A nanobody against the ribosomal protein eS24

The starting design is a 124-residue nanobody modelled against the small ribosomal subunit protein eS24 from a Micrarchaeota archaeon. Every structure and outcome here is a computed prediction, and none has been tested in the laboratory.

The target sequence is: MEFKIIEKKENALLERTEVKAEISFSAATPSTKEMRDTIVQKLGCNPDLMVISKAEPRFGQKAMTVRAHIYKAPEQLKRVEEAHVLKSNGVGQQAPKEEAPAEEKKE

The starting nanobody is: DVQLVESGGGLVQPGGSLRLSCAYSGSGYRINEMDWYRQAPGKERELVAGIDVQSSSYADSTNYADSVKGRFTISRDSAKNTVYLQMNSLKPEDTAVYYCNALASRYGGVYMYWGQGTQVTVSS

This is the structural model for those sequences.
């Protein structure tokens, strides 16, 4: 499976890096998990900060054009991305951990 | 931080050649992609060429803008932490400030870094 970055952009308003890439394959169309694992490996990103927002097959080719968003924080990712994108990327599959008590509430 | 140092710009006549260099460093960063961008006066900055610098087992993955295919070649020397842009058959429309850009990761975050730019002038 080959991975080529076609475009990249910093989106300061949404606090994310946006990457458009082509994934080429020789056999069956890769699953979302397979594409995610490839992107995480190639970009060295934390999988909890990354979503595939769009994946489109290329006509007449064994290739996908993918758009990925890599956020600066998981809170921003959850705030900005649509629910169906979060679900397809497995965001929220981990149990939340209550480690931030509200000791410093007011000021 | 990631540091990028460009060199090799200058004045050249149409049909001529130049080779740009970008030395990169970044203690604690994984450099994933190195790109050359250019910005001509009054235009937006555009991607010229890019290379995956982490592939050690295969030919490096490269991408080119249509306007430079067949004339420009991006390459790297991993021993020197340097990428090159060989620019052949230069045209007046190639006149621009050329910027080195890195896509790097650290602690799972992904960041873009820019060099200061080097001027390329193709005089007609």
């Amino acid at each position: 499976m080959e991975f080529k970055i076609i475009e990249k952009k910093e989106n300061a308003l949404l606090e994310r890096t946006e990457v458009k890439a082509e994934i080429s394959f020789s056999a069956a169309t890769p699953s979302t998990k397979e594409m995610r694992d490839t992107i995480v490996q190639k970009l060295g990103c934390n999988p909890d900060l990354m979503v595939i927002s769009k994946a489109e097959p290329r006509f007449g080719q064994k290739a996908m054009t993918v758009r990925a968003h890599i956020y600066k924080a998981p809170e921003q990712l959850k705030r900005v991305e649509e629910a169906h994108v979060l679900k397809s990327n497995g965001v929220g599959q981990q149990a939340p951990k209550e480690e931030a008590p509200a000791e410093e509430k007011k000021e | 931080d990631v540091q990028l140092v460009e060199s090799g710009g200058g004045l050249v006549q149409p049909g001529g050649s130049l080779r740009l260099s970008c030395a990169y460093s970044g203690s604690g960063y994984r450099i994933n992609e190195m790109d050359w961008y250019r910005q001509a006066p009054g235009k937006e900055r555009e991607l010229v060429a890019g290379i995956d610098v982490q592939s050690s087992s295969y030919a490096d993955s490269t991408n080119y803008a249509d306007s430079v295919k067949g004339r420009f070649t991006i390459s790297r020397d991993s021993a020197k932490n340097t990428v090159y842009l060989q620019m052949n058959s230069l045209k007046p429309e190639d006149t621009a400030v050329y910027y080195c850009n890195a896509l790097a990761s650290r602690y799972g975050g992904v960041y873009m870094y820019w060099g200061q730019g080097t001027q390329v002038t193709v005089s007609s």

Residues are numbered sequentially along each chain, not by an antibody scheme. The nanobody covers two neighbouring parts of the target. One is the strand running from Glu2 to Glu10, where the binder's Asp35, Tyr37, Asn101, Leu103 and Met112 surround the target's Lys8, while framework residues Ser61 and Asn63 hydrogen bond to the backbone. The other is a helix ending in Lys42 and Leu43, with the loop that follows. There the binder's Asp52 forms a salt bridge with Lys42, and CDR3 runs past Gly44, Cys45 and Asn46 to reach Ile70 and Lys72. All edits are to the binder, and each trial starts from the running best and is compared with it.

What does p.Glu33Phe + p.Gly108Met do to the starting design? Glu33, in CDR1, rests against the target's Ile5, and Gly108, in CDR3, shares a backbone hydrogen bond with the target's Asn46. The variant ranks far higher and becomes the running best. Phe33 reaches the target's Phe3, Ile5, Lys42 and Leu43, while Met108 keeps the backbone bond and adds side-chain contact with Asn46. Nearby, the binder's Tyr37 and Asn101 engage Lys8 more closely, though Asn32 and Ser105 give up some contact with Leu43 and Gly44. An aromatic ring probably suits this largely nonpolar patch better than a carboxylate, but the trial cannot divide the credit between the edits.

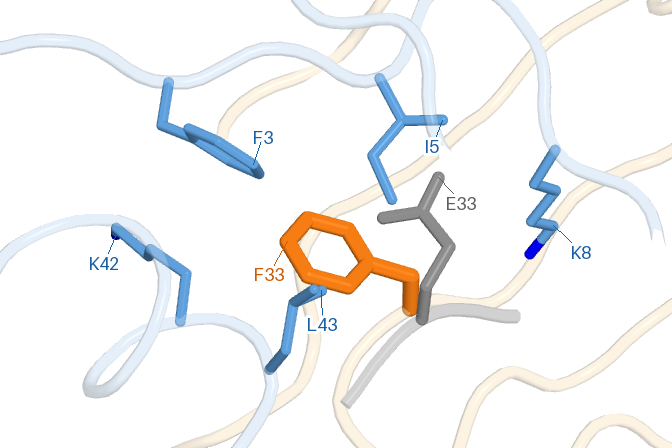
The p.Glu33Phe edit near target Phe3, Ile5, Lys42 and Leu43, with the old side chain gray, the new one orange and the target's residues blue. Each close-up shows one of several predicted models, with close polar atoms joined by dashes; some don't hold up in repeat predictions, and the text doesn't count them.

Does p.Ser56Thr make a difference? Ser56 lies in CDR2 and has no lasting contact with the target. Predicted affinity increases, and the edit is carried forward. Thr56 stays clear of the target too, and the only new encounter puts the binder's Asp60 near the target's Glu2, a pairing of like charges. The contacts do not explain the gain.

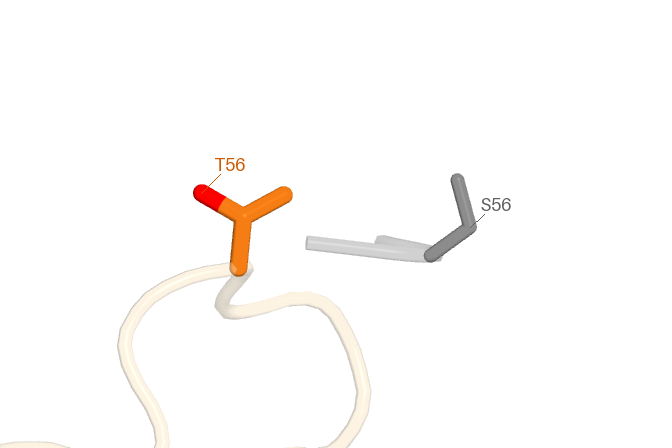
The p.Ser56Thr edit, with the old binder laid onto the new pose and no target residue near enough to draw.

How does p.Met108Val fare? Met108 lies against the target's Cys45 and Asn46 and has the backbone bond to Asn46. The predicted effect is strongly negative. Val108 holds no stable contact, so even the backbone bond is gone. Valine branches right beside the main chain, which may hinder the loop shape that this bond requires.

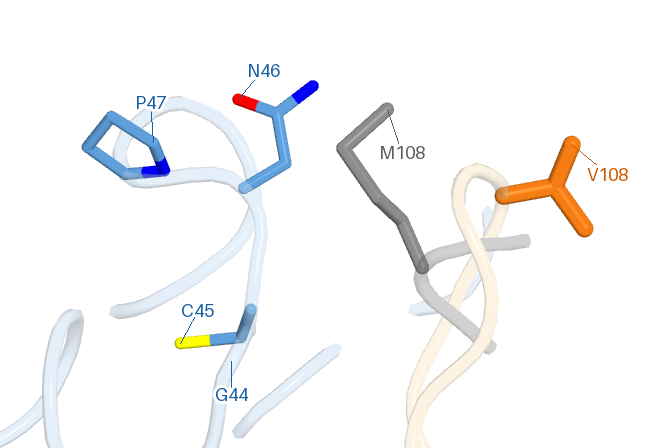
The p.Met108Val edit beside target Gly44, Cys45, Asn46 and Pro47.

What follows from p.Phe33Tyr + p.Val110Leu? Phe33 touches the target's Phe3, Ile5, Lys42 and Leu43, and Val110 in CDR3 touches Cys45 and Ile70. This pair ranks much lower, and neither edit is kept. Tyr33 loses Lys42. Leu110 trades Cys45 for Thr17 and Leu43, keeps Ile70 and makes a backbone bond to Lys72, while the binder's Met112 slips off Glu10. The added hydroxyl may fit the nonpolar patch poorly, or leucine's shape may displace CDR3; either edit could be responsible.

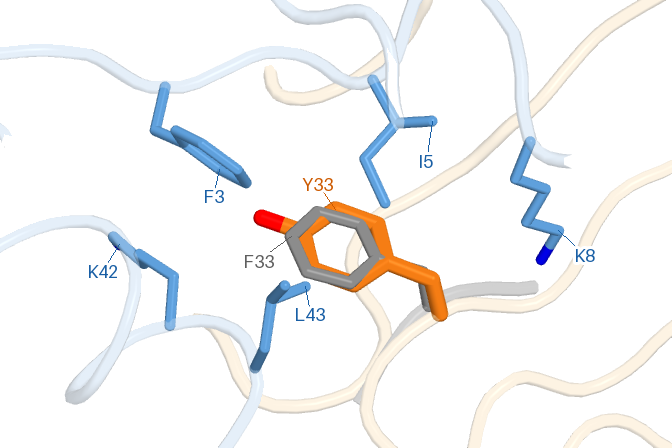
The p.Phe33Tyr edit among target Phe3, Ile5, Lys42 and Leu43.

Where does p.Met108Trp leave the design? The methionine is again the one that meets the target's Cys45 and Asn46. Predicted affinity decreases, so Met108 stays. Trp108 preserves those contacts and the backbone bond, and extends to Pro47. No lost contact accounts for the result, though a large, rigid ring may be awkward to accommodate against this loop. Touching more of the target does not by itself improve a design.

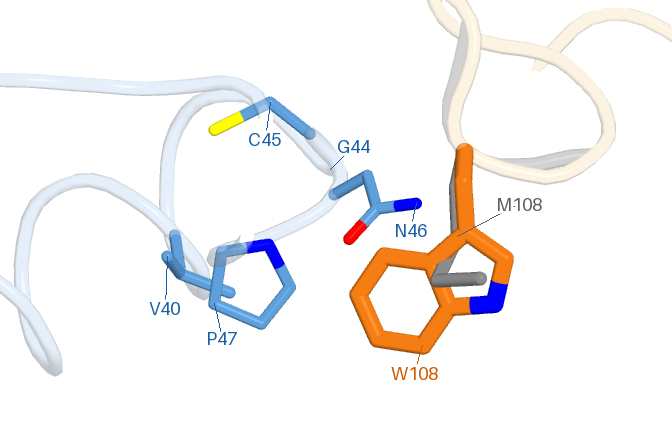
The p.Met108Trp edit beside target Val40 and the loop from Gly44 to Pro47.

What is the result of p.Leu103Trp + p.Met112Asp? Both CDR3 residues flank the target's Lys8, and Met112 also lies along Lys9 and Glu10. The variant ranks far lower and is dropped. It cannot be placed reliably on the target, so its contacts are unknown. Tryptophan could crowd the space around Lys8, and aspartate would remove a long nonpolar side chain while bringing negative charge toward Glu10. These are guesses, and the two effects cannot be separated.

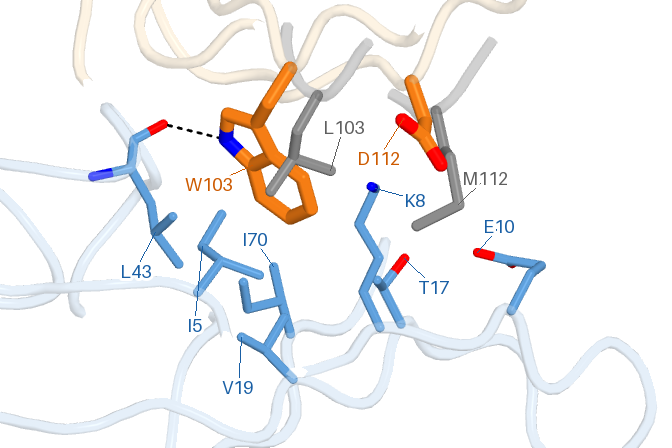
The p.Leu103Trp + p.Met112Asp edits, with target residues including Ile5, Lys8, Glu10 and Thr17.

And what of p.Asp52Tyr + p.Ala102Ser? Asp52 in CDR2 forms the salt bridge to the target's Lys42, while Ala102 in CDR3 only grazes Lys8. Predicted affinity decreases sharply, and the running best is unchanged. Here too the model settles on no trustworthy arrangement. Tyrosine cannot supply the charge that paired with Lys42, which is a plausible cause, although a contribution from Ser102 cannot be excluded.

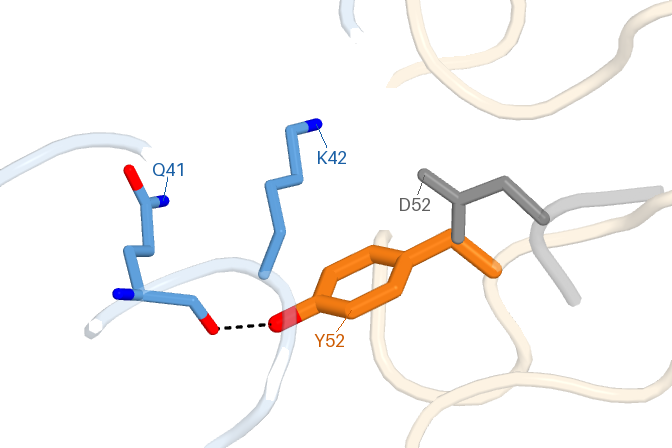
The p.Asp52Tyr edit near target Gln41 and Lys42.

What comes of p.Gly109Leu? Gly109, in CDR3, makes only glancing contact with the target's Gly44. The predicted effect is positive, and this variant takes over as the running best. Leu109 leans against the target's Lys72, and the binder's Tyr111 now does so as well. Lysine has a long hydrocarbon stem beneath its charged tip, and covering that stem probably extends the interface. Replacing glycine may also make the loop less floppy.

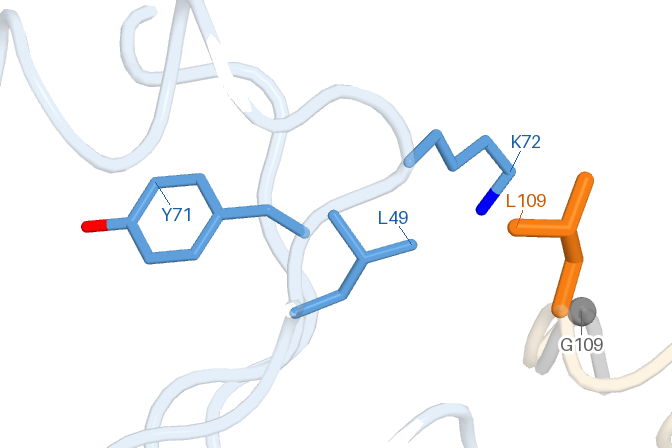
The p.Gly109Leu edit near target Leu49, Tyr71 and Lys72.

How does the design respond to p.Phe33Asp? The phenylalanine spans the target's Phe3, Ile5, Lys42 and Leu43. The variant ranks lower, so Phe33 remains. Asp33 retains only Ile5 from that group and forms a salt bridge with Lys8, while the binder's Asn63 loses its bond to the Ile5 backbone. The new charge pair apparently does not repay the lost nonpolar contact. Because this edit stands alone, it supports the idea that the ring at 33 contributes in its own right.

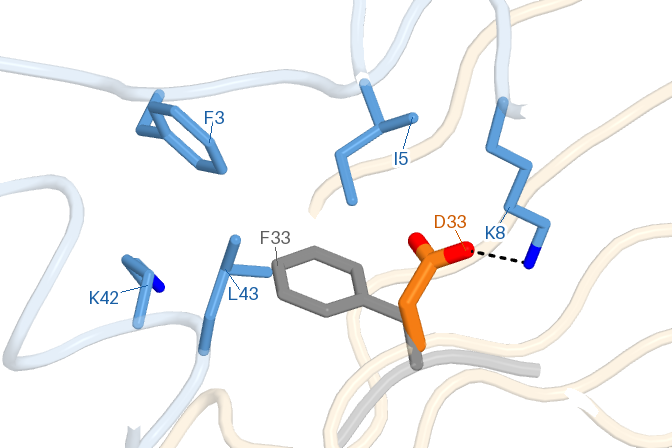
The p.Phe33Asp edit among target Phe3, Ile5, Lys8, Lys42 and Leu43.

What happens with p.Leu103Val? Leu103 sits against the target's Lys8. The predicted effect is negative, and leucine is retained. Val103 still touches Lys8, so the contacts alone give no explanation. The shorter side chain may simply fill the space beside the lysine less completely.

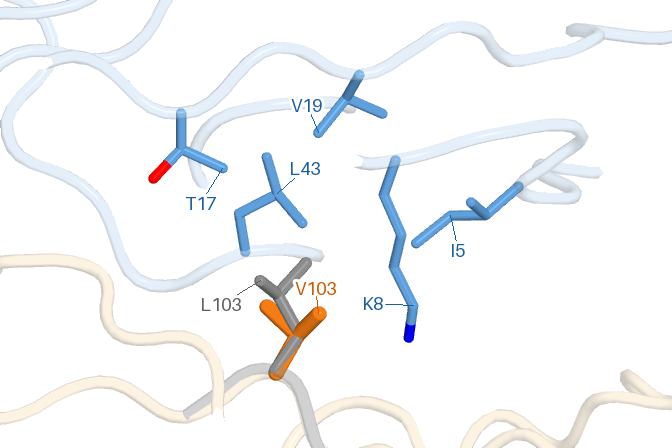
The p.Leu103Val edit, with target Ile5, Lys8, Thr17, Val19 and Leu43.

What does p.Asn32Arg bring? Asn32, in CDR1, hydrogen bonds to the backbone of the target's Leu43 at the end of the helix. Predicted affinity decreases, and the edit is set aside. Arg32 gives up that bond and lies against Lys42, placing positive charge next to positive charge. The binder's Asp52 also loses its salt bridge to Lys42, while Phe33 gains a backbone bond to Lys8. Repulsion and the disrupted polar contacts probably outweigh that addition.

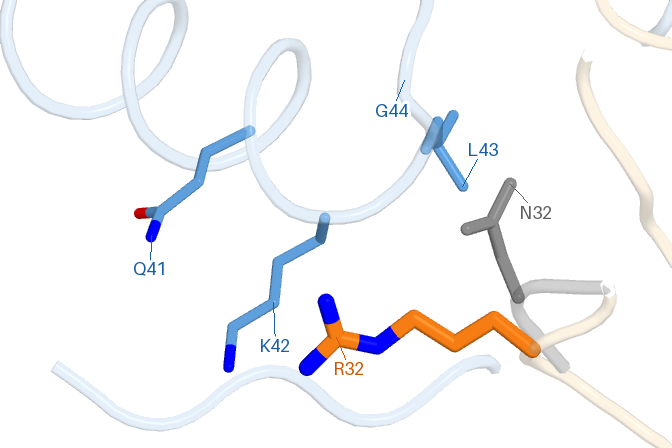
The p.Asn32Arg edit beside target Gln41, Lys42, Leu43 and Gly44.

Does p.Val110Ile alter the ranking? In the running best, Val110 touches the target's Leu43, Cys45 and Ile70, and its backbone bonds to Lys72. The variant ranks about level, so valine stays. Ile110 keeps all of these interactions and also reaches Thr17. Isoleucine branches at the same point as valine and probably sits in much the same way, with its extra carbon tolerated but unrewarded.

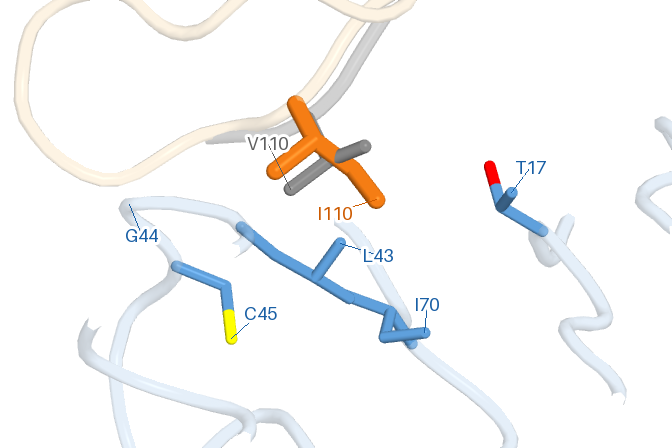
The p.Val110Ile edit among target Thr17, Leu43, Cys45 and Ile70.

How does p.Ala102Trp + p.Ser105Leu turn out? Ala102 just brushes the target's Lys8, and Ser105 sits against Gly44. The predicted effect is heavily negative, and both edits are discarded. No dependable binding arrangement emerges. Each edit replaces a small CDR3 side chain with a much larger one, so crowding at the interface or within the nanobody is a reasonable suspicion, without evidence for which position is at fault.

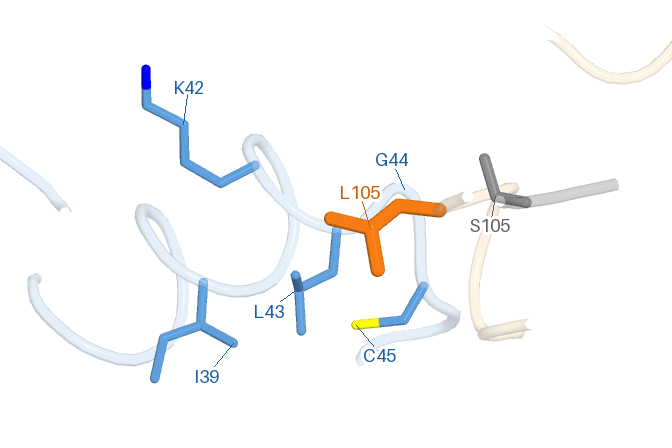
The p.Ser105Leu edit, with the variant laid onto the earlier design's pose near target Ile39, Lys42, Leu43, Gly44 and Cys45.

What is the effect of p.Asp52Asn? Asp52 is the salt-bridge partner of the target's Lys42. The variant ranks far lower, leaving aspartate in place. Asn52 hardly meets Lys42, and a new hydrogen bond from the binder's Gln54 to the Lys42 backbone does not compensate. Asparagine is nearly the same size as aspartate but neutral, so this comparison points to the charge as what matters. That reading also fits the earlier variant carrying Tyr52.

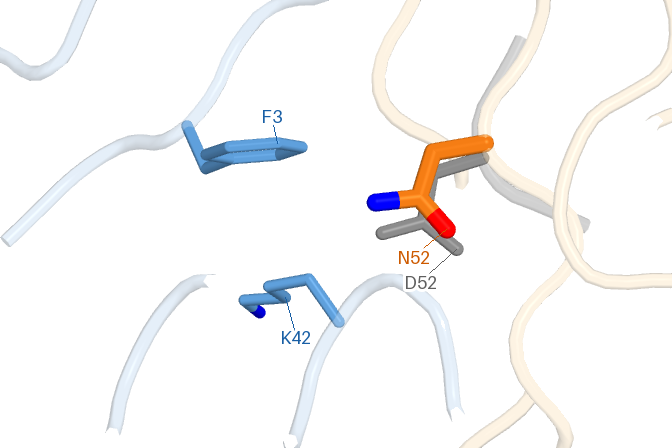
The p.Asp52Asn edit near target Phe3 and Lys42.

How does p.Met108Ser compare? Met108 contacts the target's Cys45 and Asn46 and bonds to the Asn46 backbone. Predicted affinity is essentially unchanged, and methionine is kept. Ser108 loses Cys45 but still touches Asn46 and preserves the backbone bond. Taken with valine and tryptophan, this suggests that a long side chain is optional here. The position seems to need the backbone bond and a residue with neither early branching nor great bulk.

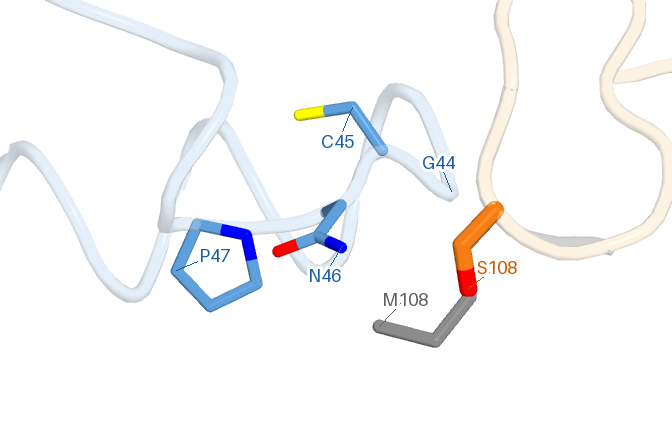
The p.Met108Ser edit beside target Gly44, Cys45, Asn46 and Pro47.

What does p.Met112Gly do? Met112 stretches along the target's Lys8, Lys9 and Glu10. Predicted affinity decreases greatly, and the edit is not adopted. Gly112 is left with only a backbone bond to Glu10, and the binder's Asp35 loses its contact and salt bridge with Lys8. Methionine probably both covers the strand and helps hold Lys8 where Asp35 can reach it, which would also fit the poor result of the pair containing Asp112.

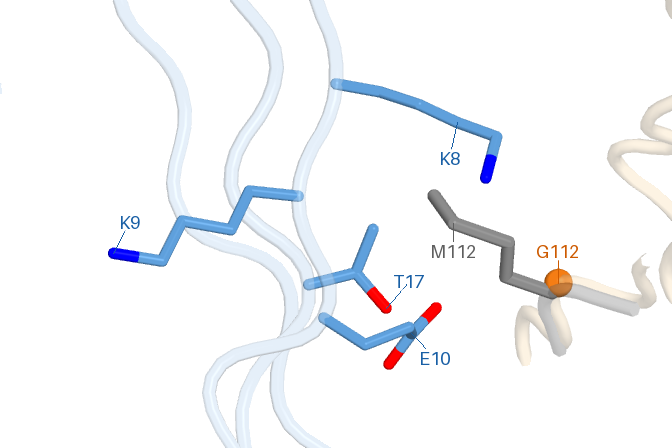
The p.Met112Gly edit beside target Lys8, Lys9, Glu10 and Thr17.

The best design overall carries p.Glu33Phe + p.Ser56Thr + p.Gly108Met + p.Gly109Leu. It ranks far higher than the start, and its interface is predicted with confidence.

Its sequence is: DVQLVESGGGLVQPGGSLRLSCAYSGSGYRINFMDWYRQAPGKERELVAGIDVQSTSYADSTNYADSVKGRFTISRDSAKNTVYLQMNSLKPEDTAVYYCNALASRYMLVYMYWGQGTQVTVSS

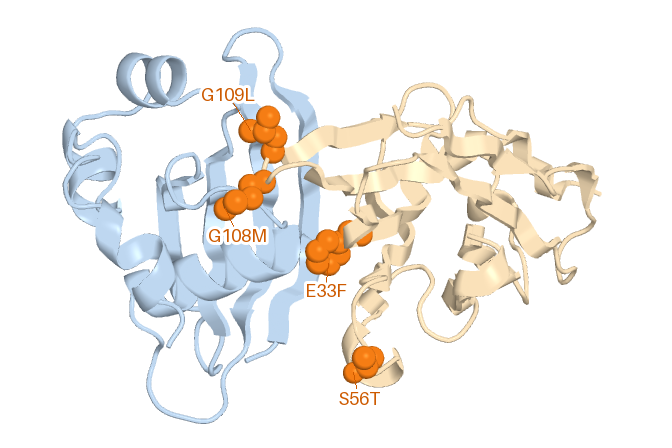
The whole final complex, with the target pale blue, the binder pale orange and the side chains that differ from the start as orange spheres.

The predictions favor a binder that encloses the target's Lys8, with Asp35 supplying opposite charge, Tyr37 and Asn101 supplying hydrogen bonds, and Leu103 and Met112 providing nonpolar cover. At the helix end they favor a negative charge at binder position 52 for Lys42, asparagine at 32 for the Leu43 backbone, and phenylalanine at 33 for the patch around Phe3, Ile5 and Leu43. Along CDR3 they favor methionine or serine at 108 with its backbone bonded to Asn46, leucine at 109 against Lys72, and valine or isoleucine at 110 against Cys45 and Ile70. Threonine at 56 is also preferred, for no evident reason.

The predictions argue against neutralizing Asp52, placing positive charge beside Lys42, putting aspartate at 33, shortening 103 or 112, and using valine or tryptophan at 108. Bulky residues at 102, 103 and 105 also look risky, although they were tried only in paired edits.